# Substitutions in a minibinder against a Bacillales DUF4325 protein

The target is a DUF4325 domain-containing protein from Bacillales, and the binder is a helical minibinder of 65 residues.

Target sequence: MKNNFELEIDNTVTKLAGNPLGKKIYQSQVLKEIDYEKEIMIVFPDRIDTIASSFIQGFFEDMVSKIGVNGIVSQVTIKSSIPDIKDLIVKNLI

Starting binder: MRKISEEEAREFVRDYARRHPEKVRRDPAESAEEIMREARREYGGDIEILILINKQLSEVKREYP

Here is the predicted structure of the unmutated complex.
Amino acid sequence: MKNNFELEIDNTVTKLAGNPLGKKIYQSQVLKEIDYEKEIMIVFPDRIDTIASSFIQGFFEDMVSKIGVNGIVSQVTIKSSIPDIKDLIVKNLI
Amino acid sequence: MRKISEEEAREFVRDYARRHPEKVRRDPAESAEEIMREARREYGGDIEILILINKQLSEVKREYP
């Protein structure tokens, strides 16, 4: 399905941190295929229990530059086992 | 060209935990944030090293419940 990005993360990883790691995953798995004129789905593996502020900032940096935080609120659905994941992400982008 | 082993990456994370054991226990997300910030300073943003260090974060939490 276009615009559904099921992120591939090493099976041993349960925590995501670091701005360069966020940028790398976005650049390698999302950037070339994303269509900003459509609904966007980002899926984190259920084993990920921690996503740190700098990772969020790095991963979403290009997305913010193109559609803004408002665009992320309106066009992006995030699936994760972390409660209230979208509120967490938006909080770390403002 | 600097490369480090998995054991060296694990020791990098464990060294942080020795210096800040209460923070690792109490605030795992902030600890992860600080560890990766220190790693970026130490290794100049070398993405392969940073990936290896990030992999070690789960083990440190297990050691400091």

The site on the target includes loop residues D10 and T12 through G18, followed by P20, L21 and K24 on a helix. Alongside lie loop residues T50 and A52, which lead into S53, S54 and F55 on another helix.

All structures and binding outcomes here are computational estimates, and none has been measured. Each trial is built on and compared with the reference, meaning the best design so far.

## Helix 3 and the target's helices

Trial 1 makes the substitution E33D in binder helix 3. The starting design cannot be placed reliably on the target, so E33 has no contacts to report. Per the model, E33D probably boosts affinity by a large margin. D33 hydrogen-bonds to the backbone of target G18, S53 and S54 and to the S54 side chain, while resting against A52 and S54. Backbone NH groups at the start of a helix suit a carboxylate, and the shorter aspartate likely holds its charge at a better distance from them. This variant becomes the reference.

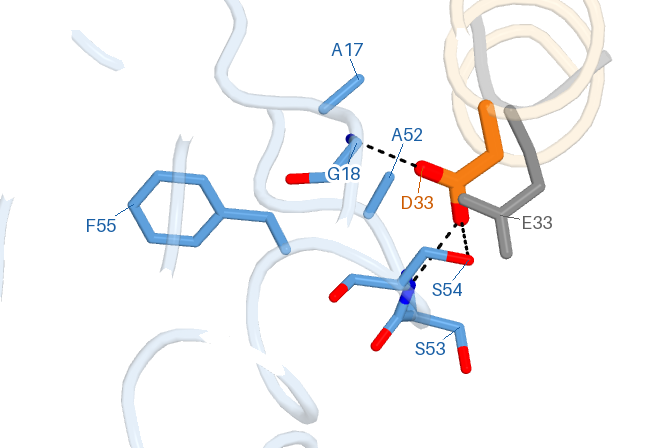
E33D near target G18, A52, S53 and S54, with the old side chain in gray, the new one in orange and target residues in blue. Only one of the repeated predictions is pictured each time, with dashes for its possible hydrogen bonds; the description keeps to bonds found in a majority of the models.

Trial 2 is R40Y/I47E. Binder R40, in helix 3, lies against target P20, and I47, in helix 4, against target P20 and K24. Compared with the reference, this binder shows a large predicted loss of affinity. Y40 still meets P20, whereas E47 leaves it and forms a salt bridge with K24. Binder L57 also loses target K15. An exposed ion pair may be a poor exchange for nonpolar packing, though either substitution could be responsible. Neither is kept.

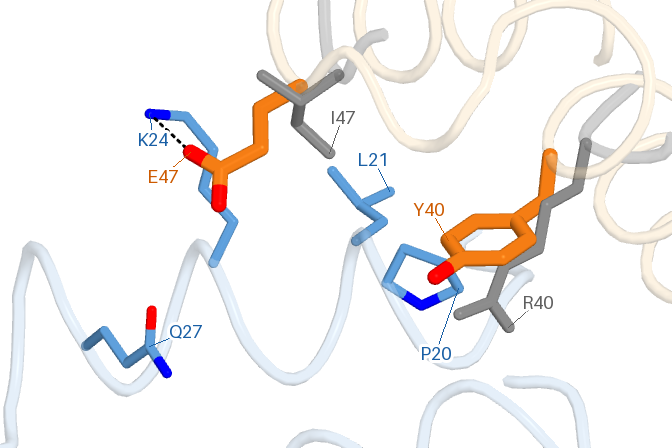
R40Y/I47E with target P20, L21, K24 and Q27.

## Helix 4 along the target loop

Trial 3 is N54E. Binder N54 hydrogen-bonds to the backbone of target K15 and A17 and leans on target L21. The variant's computed affinity is far lower than the reference's, and no dependable bound structure emerges. An asparagine amide can both donate and accept hydrogen bonds. Glutamate is longer, charged and unable to donate, which probably makes it a poor partner for this stretch of backbone.

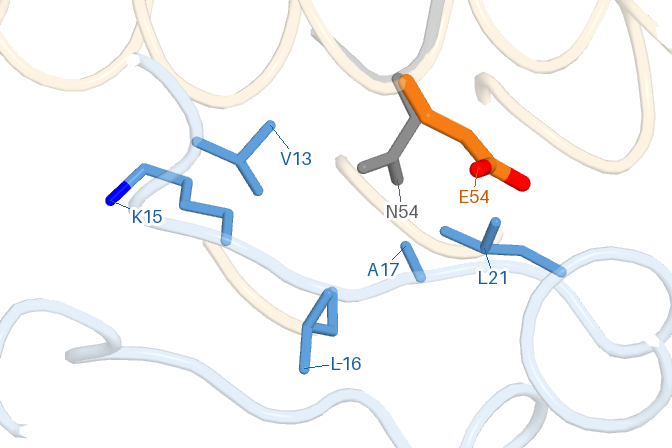
N54E laid onto the reference pose, near target K15, A17 and L21.

Trial 4 is K55E, at a binder lysine that forms a salt bridge with target D10 and contacts target V13. If we introduce it, we expect much looser binding. The model cannot settle on a placement for this variant. A plausible cause is that the charge reversal turns attraction to D10 into repulsion.

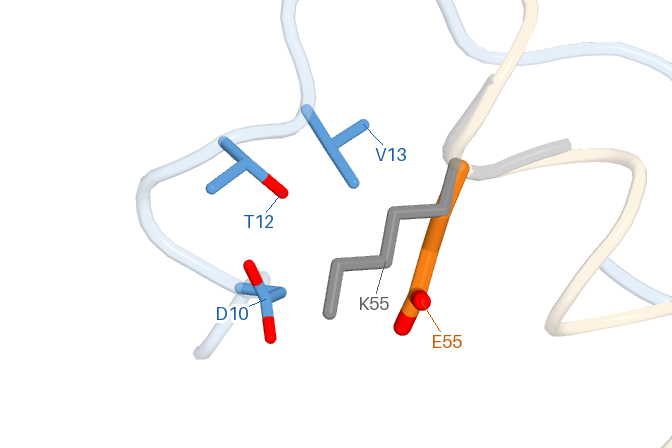
K55E overlaid on the reference pose, beside target D10, T12 and V13.

Trial 5 is I51K, where binder I51 only grazes target L21. The model suggests that I51K lowers affinity sharply, and the bound arrangement becomes uncertain. So light a contact does not explain the size of the loss. Lysine may bring charge too near target L21 and K24, or disturb the binder's own packing. The reference still carries only E33D.

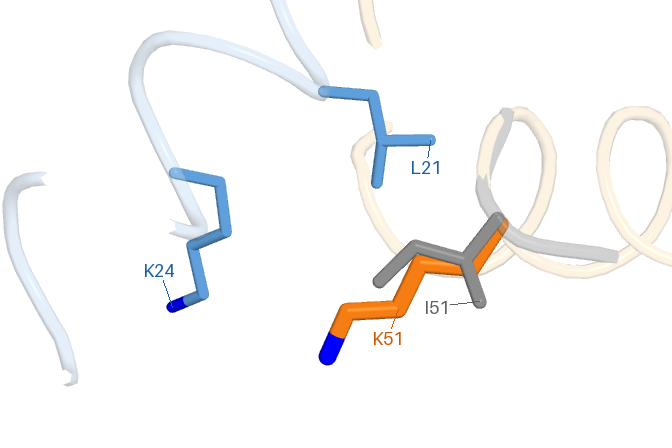
I51K placed on the reference pose, with target L21 and K24.

## The surfaces facing target A52 and K15

Trial 6 is A29S/A32I, in helix 3. Binder A29 sits against target A52, and A32 brushes target A17. Relative to the reference, the pair brings a loss of predicted affinity. I32 reaches target K15, A17, T50 and A52, while S29 only skims target T50, I51 and A52. Broader contact need not mean a better fit: isoleucine may crowd a close approach, or serine may suit the nonpolar spot less well. Both alanines stay.

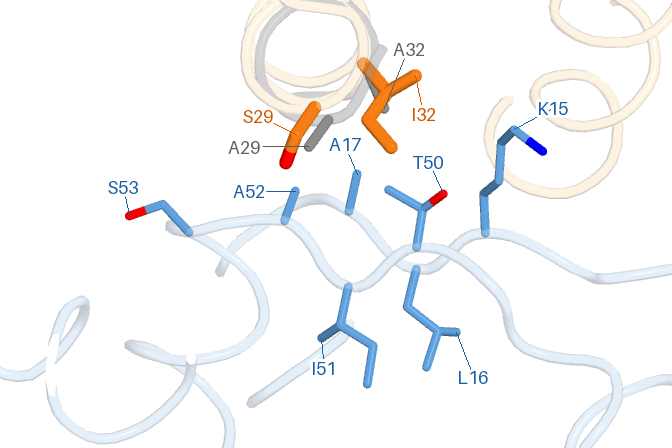
A29S/A32I among target K15, A17, T50 and A52.

Trial 7 is R40E/K61L. Binder R40 rests on target P20, and K61, in helix 4, lies against target K15, putting like charges close together. The variant's modelled affinity is higher than the reference's. E40 and L61 keep those same partners, and binder S58 gains contact with target V13 and a hydrogen bond to the K15 backbone. Leucine probably fits the hydrocarbon part of K15 without repulsion, and glutamate may suit a site bearing lysines. Their contributions cannot be separated, and both enter the reference.

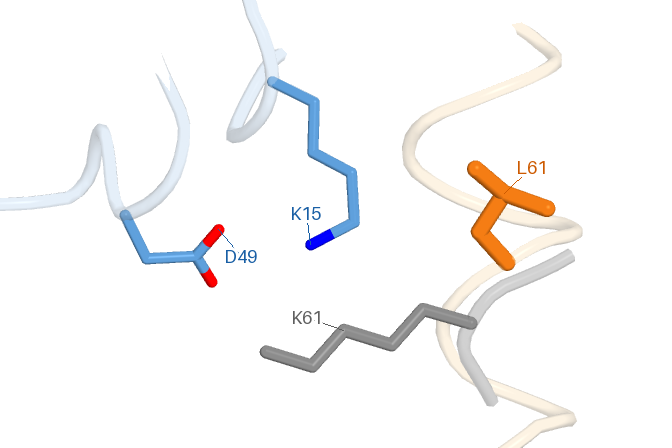
K61L beside target K15 and D49.

Trial 8 is A32V/S58N. Binder A32 lightly touches target A17, while S58 contacts target V13 and hydrogen-bonds to the backbone of T14 and K15. With both substitutions in place, we expect much weaker binding. V32 presses on A17, N58 keeps the backbone bonds and adds one to the T14 side chain, and binder R62 bonds to the backbone of target T12. However, binder A29 loses target A52, and D33 loses its bond to target G18 and its packing against S54. The added bulk may ease helix 3 out of position, and the pair is dropped.

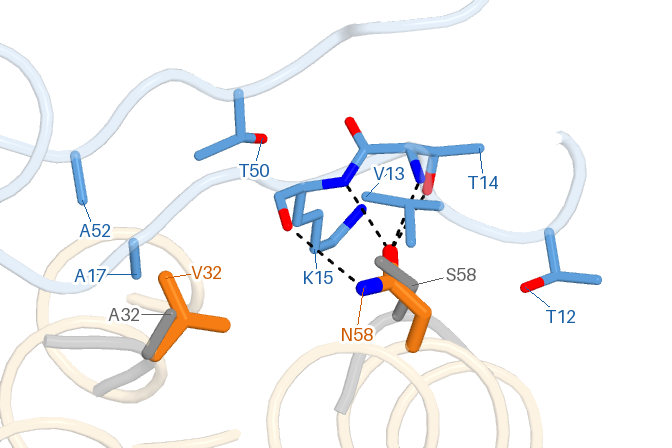
A32V/S58N with target V13, T14, K15 and A17.

Trial 9 is A29L/R37S. Binder A29 contacts target A52, and R37 hydrogen-bonds to target S54. According to the model, the pair probably reduces affinity greatly. L29 meets target T50 in place of A52, and S37 has no consistent partner. Binder D33, I47 and L57 also lose their packing on target A52, P20 and K15, respectively. Serine is likely too short to replace arginine, and leucine may be too large for the alanine's space, but the trial does not distinguish these effects.

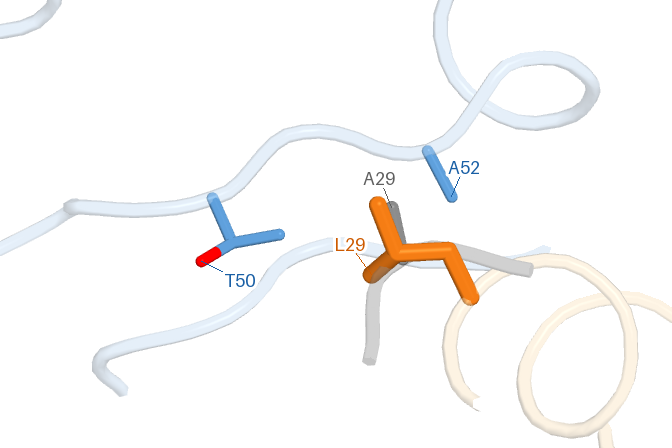
A29L next to target T50 and A52.

## Backbone contacts and the helix 4 face

Trial 10 is D33N/N54R. Binder D33 bonds to target G18, S53 and S54, and in this reference N54 bonds to the backbone of target K15 and touches L21. Against the reference, the variant shows a large computed loss of affinity. It has no trustworthy bound structure. N33 lacks the charge that should suit the start of the target helix, and R54 puts a long cation where a compact amide sits. Either change might be enough.

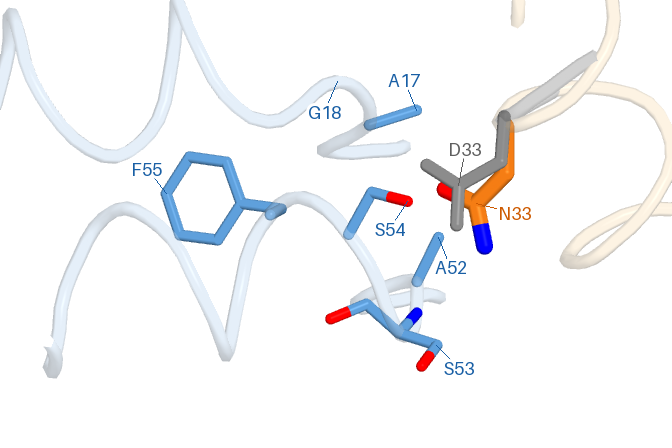
D33N laid onto the reference pose, near target G18, A52, S53 and S54.

Trial 11 is I47V/K55R. Binder I47 contacts target P20 and K24, and K55 lies along target D10 and V13, forming a salt bridge with D10. Predicted affinity for this variant is lower than for the reference. V47 retains K24 but no longer reaches P20, and R55 touches D10 and V13 without the salt bridge. Each substitution preserves chemical class yet loses an interaction, suggesting that reach and geometry matter here. Neither carries forward.

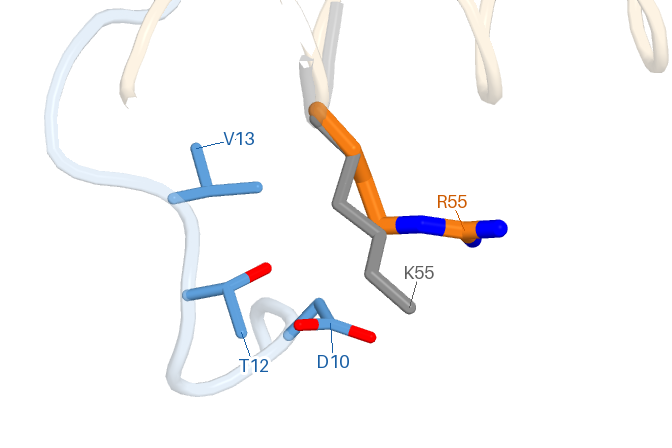
K55R with target D10, T12 and V13.

Trial 12 is I47Y, changing only the binder isoleucine that rests on target P20 and K24. If we make this substitution, the prediction is much looser binding. Y47 contacts target L21 and K24, and binder I51 settles against L21, but position 47 loses P20. Glutamate, valine and tyrosine all give up that contact in variants that fall behind, which points to a useful fit between isoleucine and the proline ring.

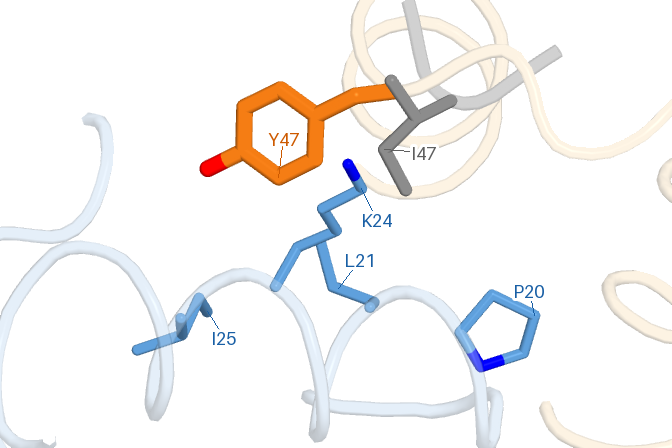
I47Y among target P20, L21, K24 and I25.

Trial 13 is S58F. Binder S58 sits against target V13 and bonds to the backbone of T14 and K15. The model indicates that S58F probably cuts affinity steeply. The binder shifts, with F58 lying on target K15 and A17, and binder R37, I47 and K55 picking up target P20, I25 and T12, respectively. Binder A29 and D33 both leave target A52, and D33 loses its bond to the S53 backbone. The ring cannot replace serine's hydrogen bonds, and its bulk likely forces the shift. As in trial 8, a larger residue at 58 accompanies poorer contact at D33.

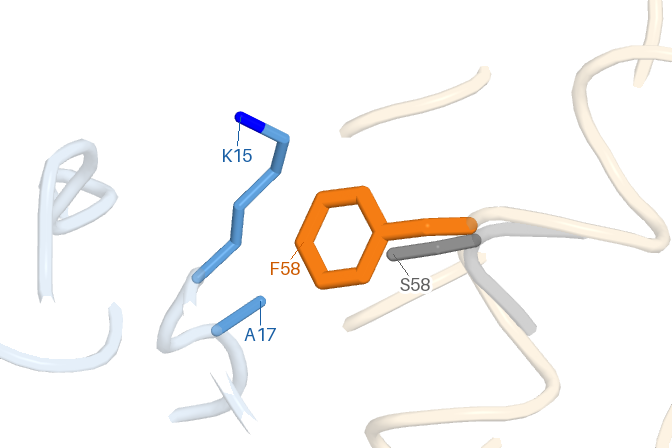
S58F near target K15 and A17, with the old binder laid onto the new pose.

## Around the target's serine pair and K15

Trial 14 is D33L, replacing the binder aspartate that hydrogen-bonds to target G18, S53 and S54. In comparison with the reference, this binder shows a large drop in modelled affinity. Its position on the target is unresolved. Leucine branches much as aspartate does, but its side chain accepts no hydrogen bonds, so it would probably cover polar target groups without satisfying them.

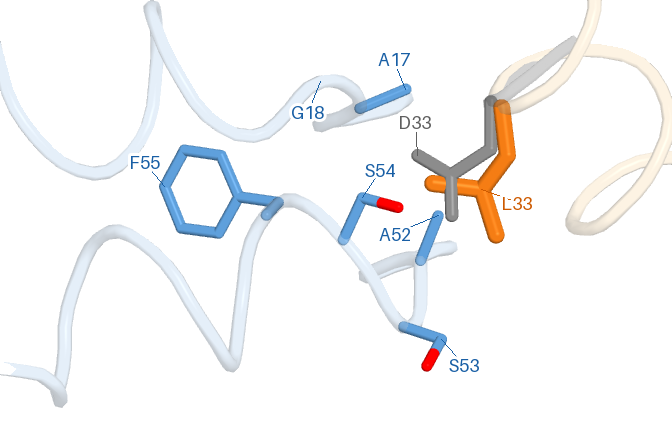
D33L overlaid on the reference pose, with target G18, A52, S53 and S54.

Trial 15 is L57I, in helix 4, where binder L57 lies against target K15. The variant's predicted affinity is higher than the reference's. I57 only brushes K15, while binder K55 gains contact with target T12. These contacts do not clearly explain the gain, though the different branching may let helix 4 sit better along the loop. L57I joins the reference.

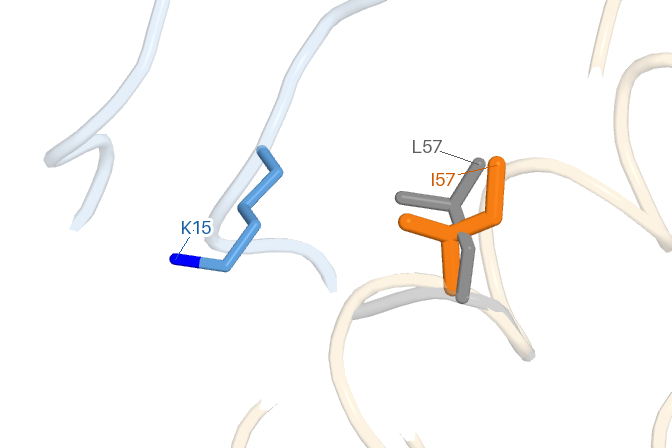
L57I beside target K15.

Trial 16 is D33E, restoring the starting residue where binder D33 bonds to target G18, S53 and S54. On introducing it, we expect looser binding. E33 still touches target A52 and bonds to S54, but misses the G18 and S53 backbone. Binder A29 loses A52, and R37 loses its bond to S54. With the charge unchanged, the extra methylene is the likely problem. Unlike the starting design, this variant has a defined pose, suggesting that the other retained substitutions together help hold it. D33 stays.

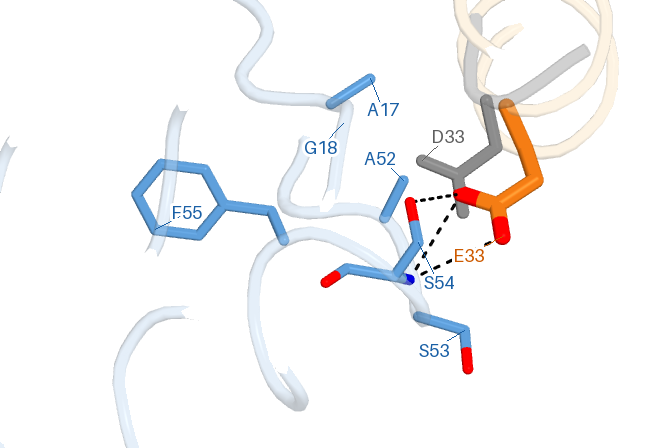
D33E with target G18, A52, S53 and S54.

Trial 17 is D33T/M36H. Binder D33 bonds to target G18 and the serine pair, and M36, a turn along helix 3, covers target A17 and G18. Per the model, the pair probably lowers affinity by a wide margin. No reliable complex is obtained. Threonine lacks the carboxylate, and histidine is more polar and less flexible than methionine. The other results at position 33 suggest that D33T could suffice, leaving the effect of M36H unknown.

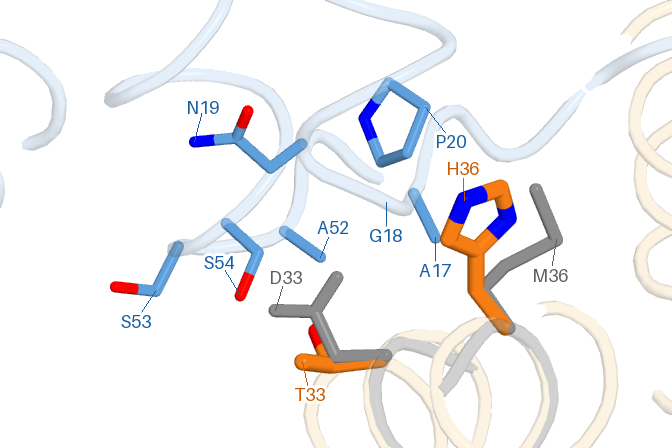
D33T/M36H placed on the reference pose, near target A17, G18, S53 and S54.

## The margins of helices 3 and 4

Trial 18 is Y43F, at a binder helix 3 position with no persistent target contact. Compared with the reference, the variant shows essentially no change in predicted affinity. F43 likewise makes no lasting contact, so the hydroxyl probably contributes little to the interface. The reference keeps Y43.

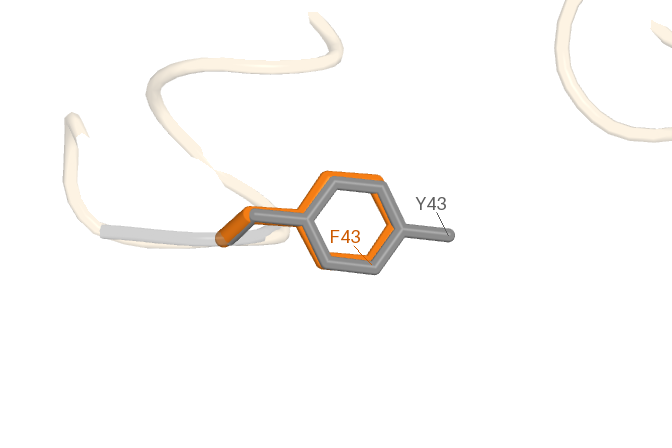
Y43F, with no target residue close enough to be drawn.

Trial 19 is I57K, where binder I57 makes glancing contact with target K15. Computed affinity for this variant is far below the reference's, and the model gives no firm placement. A lysine here may repel K15, or the binder may need a nonpolar side chain at this position to support its fold. I57 is retained.

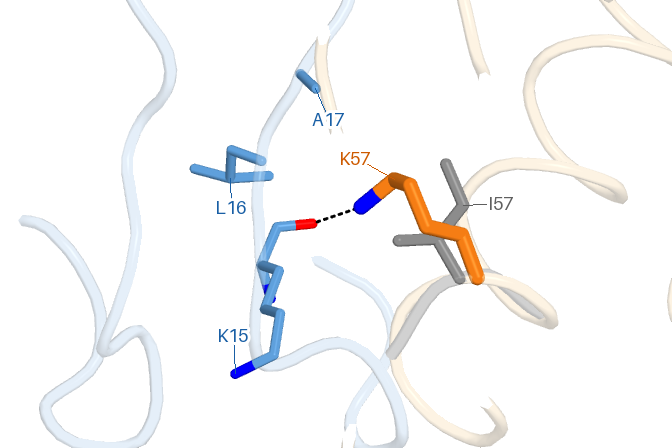
I57K laid onto the reference pose, beside target K15, L16 and A17.

## The whole interface

The best design overall is the trial 15 variant, which carries E33D/R40E/L57I/K61L. Its interface is modelled with confidence, and it is predicted to bind far better than the starting design.

Final binder: MRKISEEEAREFVRDYARRHPEKVRRDPAESADEIMREAEREYGGDIEILILINKQISEVLREYP

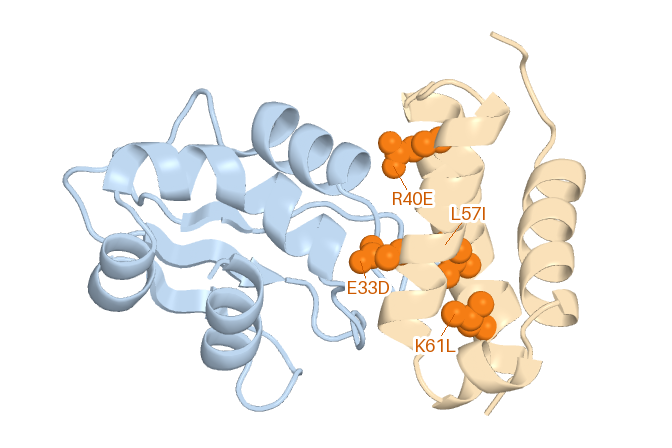
The final complex, with the target in pale blue, the binder in pale orange and side chains that differ from the start as orange spheres.

On binder helix 3, the predictions favor aspartate at 33, where a short, negatively charged side chain can reach the backbone of target G18, S53 and S54. Glutamate and leucine each do worse alone, as do the paired variants containing asparagine or threonine. Around it, the favored design keeps alanines at 29 and 32, M36 over target A17 and G18, and R37 bonded to target S54, although these positions are varied only in pairs.

On helix 4, they favor compact polar side chains, N54 and S58, against the backbone of the target loop. They also favor lysine at 55 opposite target D10, and isoleucine at 47 across target P20 and K24. Isoleucine is preferred at binder positions 51 and 57 despite its light contact there. L61 against target K15 and E40 against target P20 are favored as a pair.

The predictions argue against acidic residues at binder positions 54 and 55, lysine at 51 or 57, and added bulk at 58 and possibly at 29 and 32. Variants that gain new contacts while loosening the hold of binder D33, or giving up the contact between position 47 and target P20, are consistently predicted to bind less well.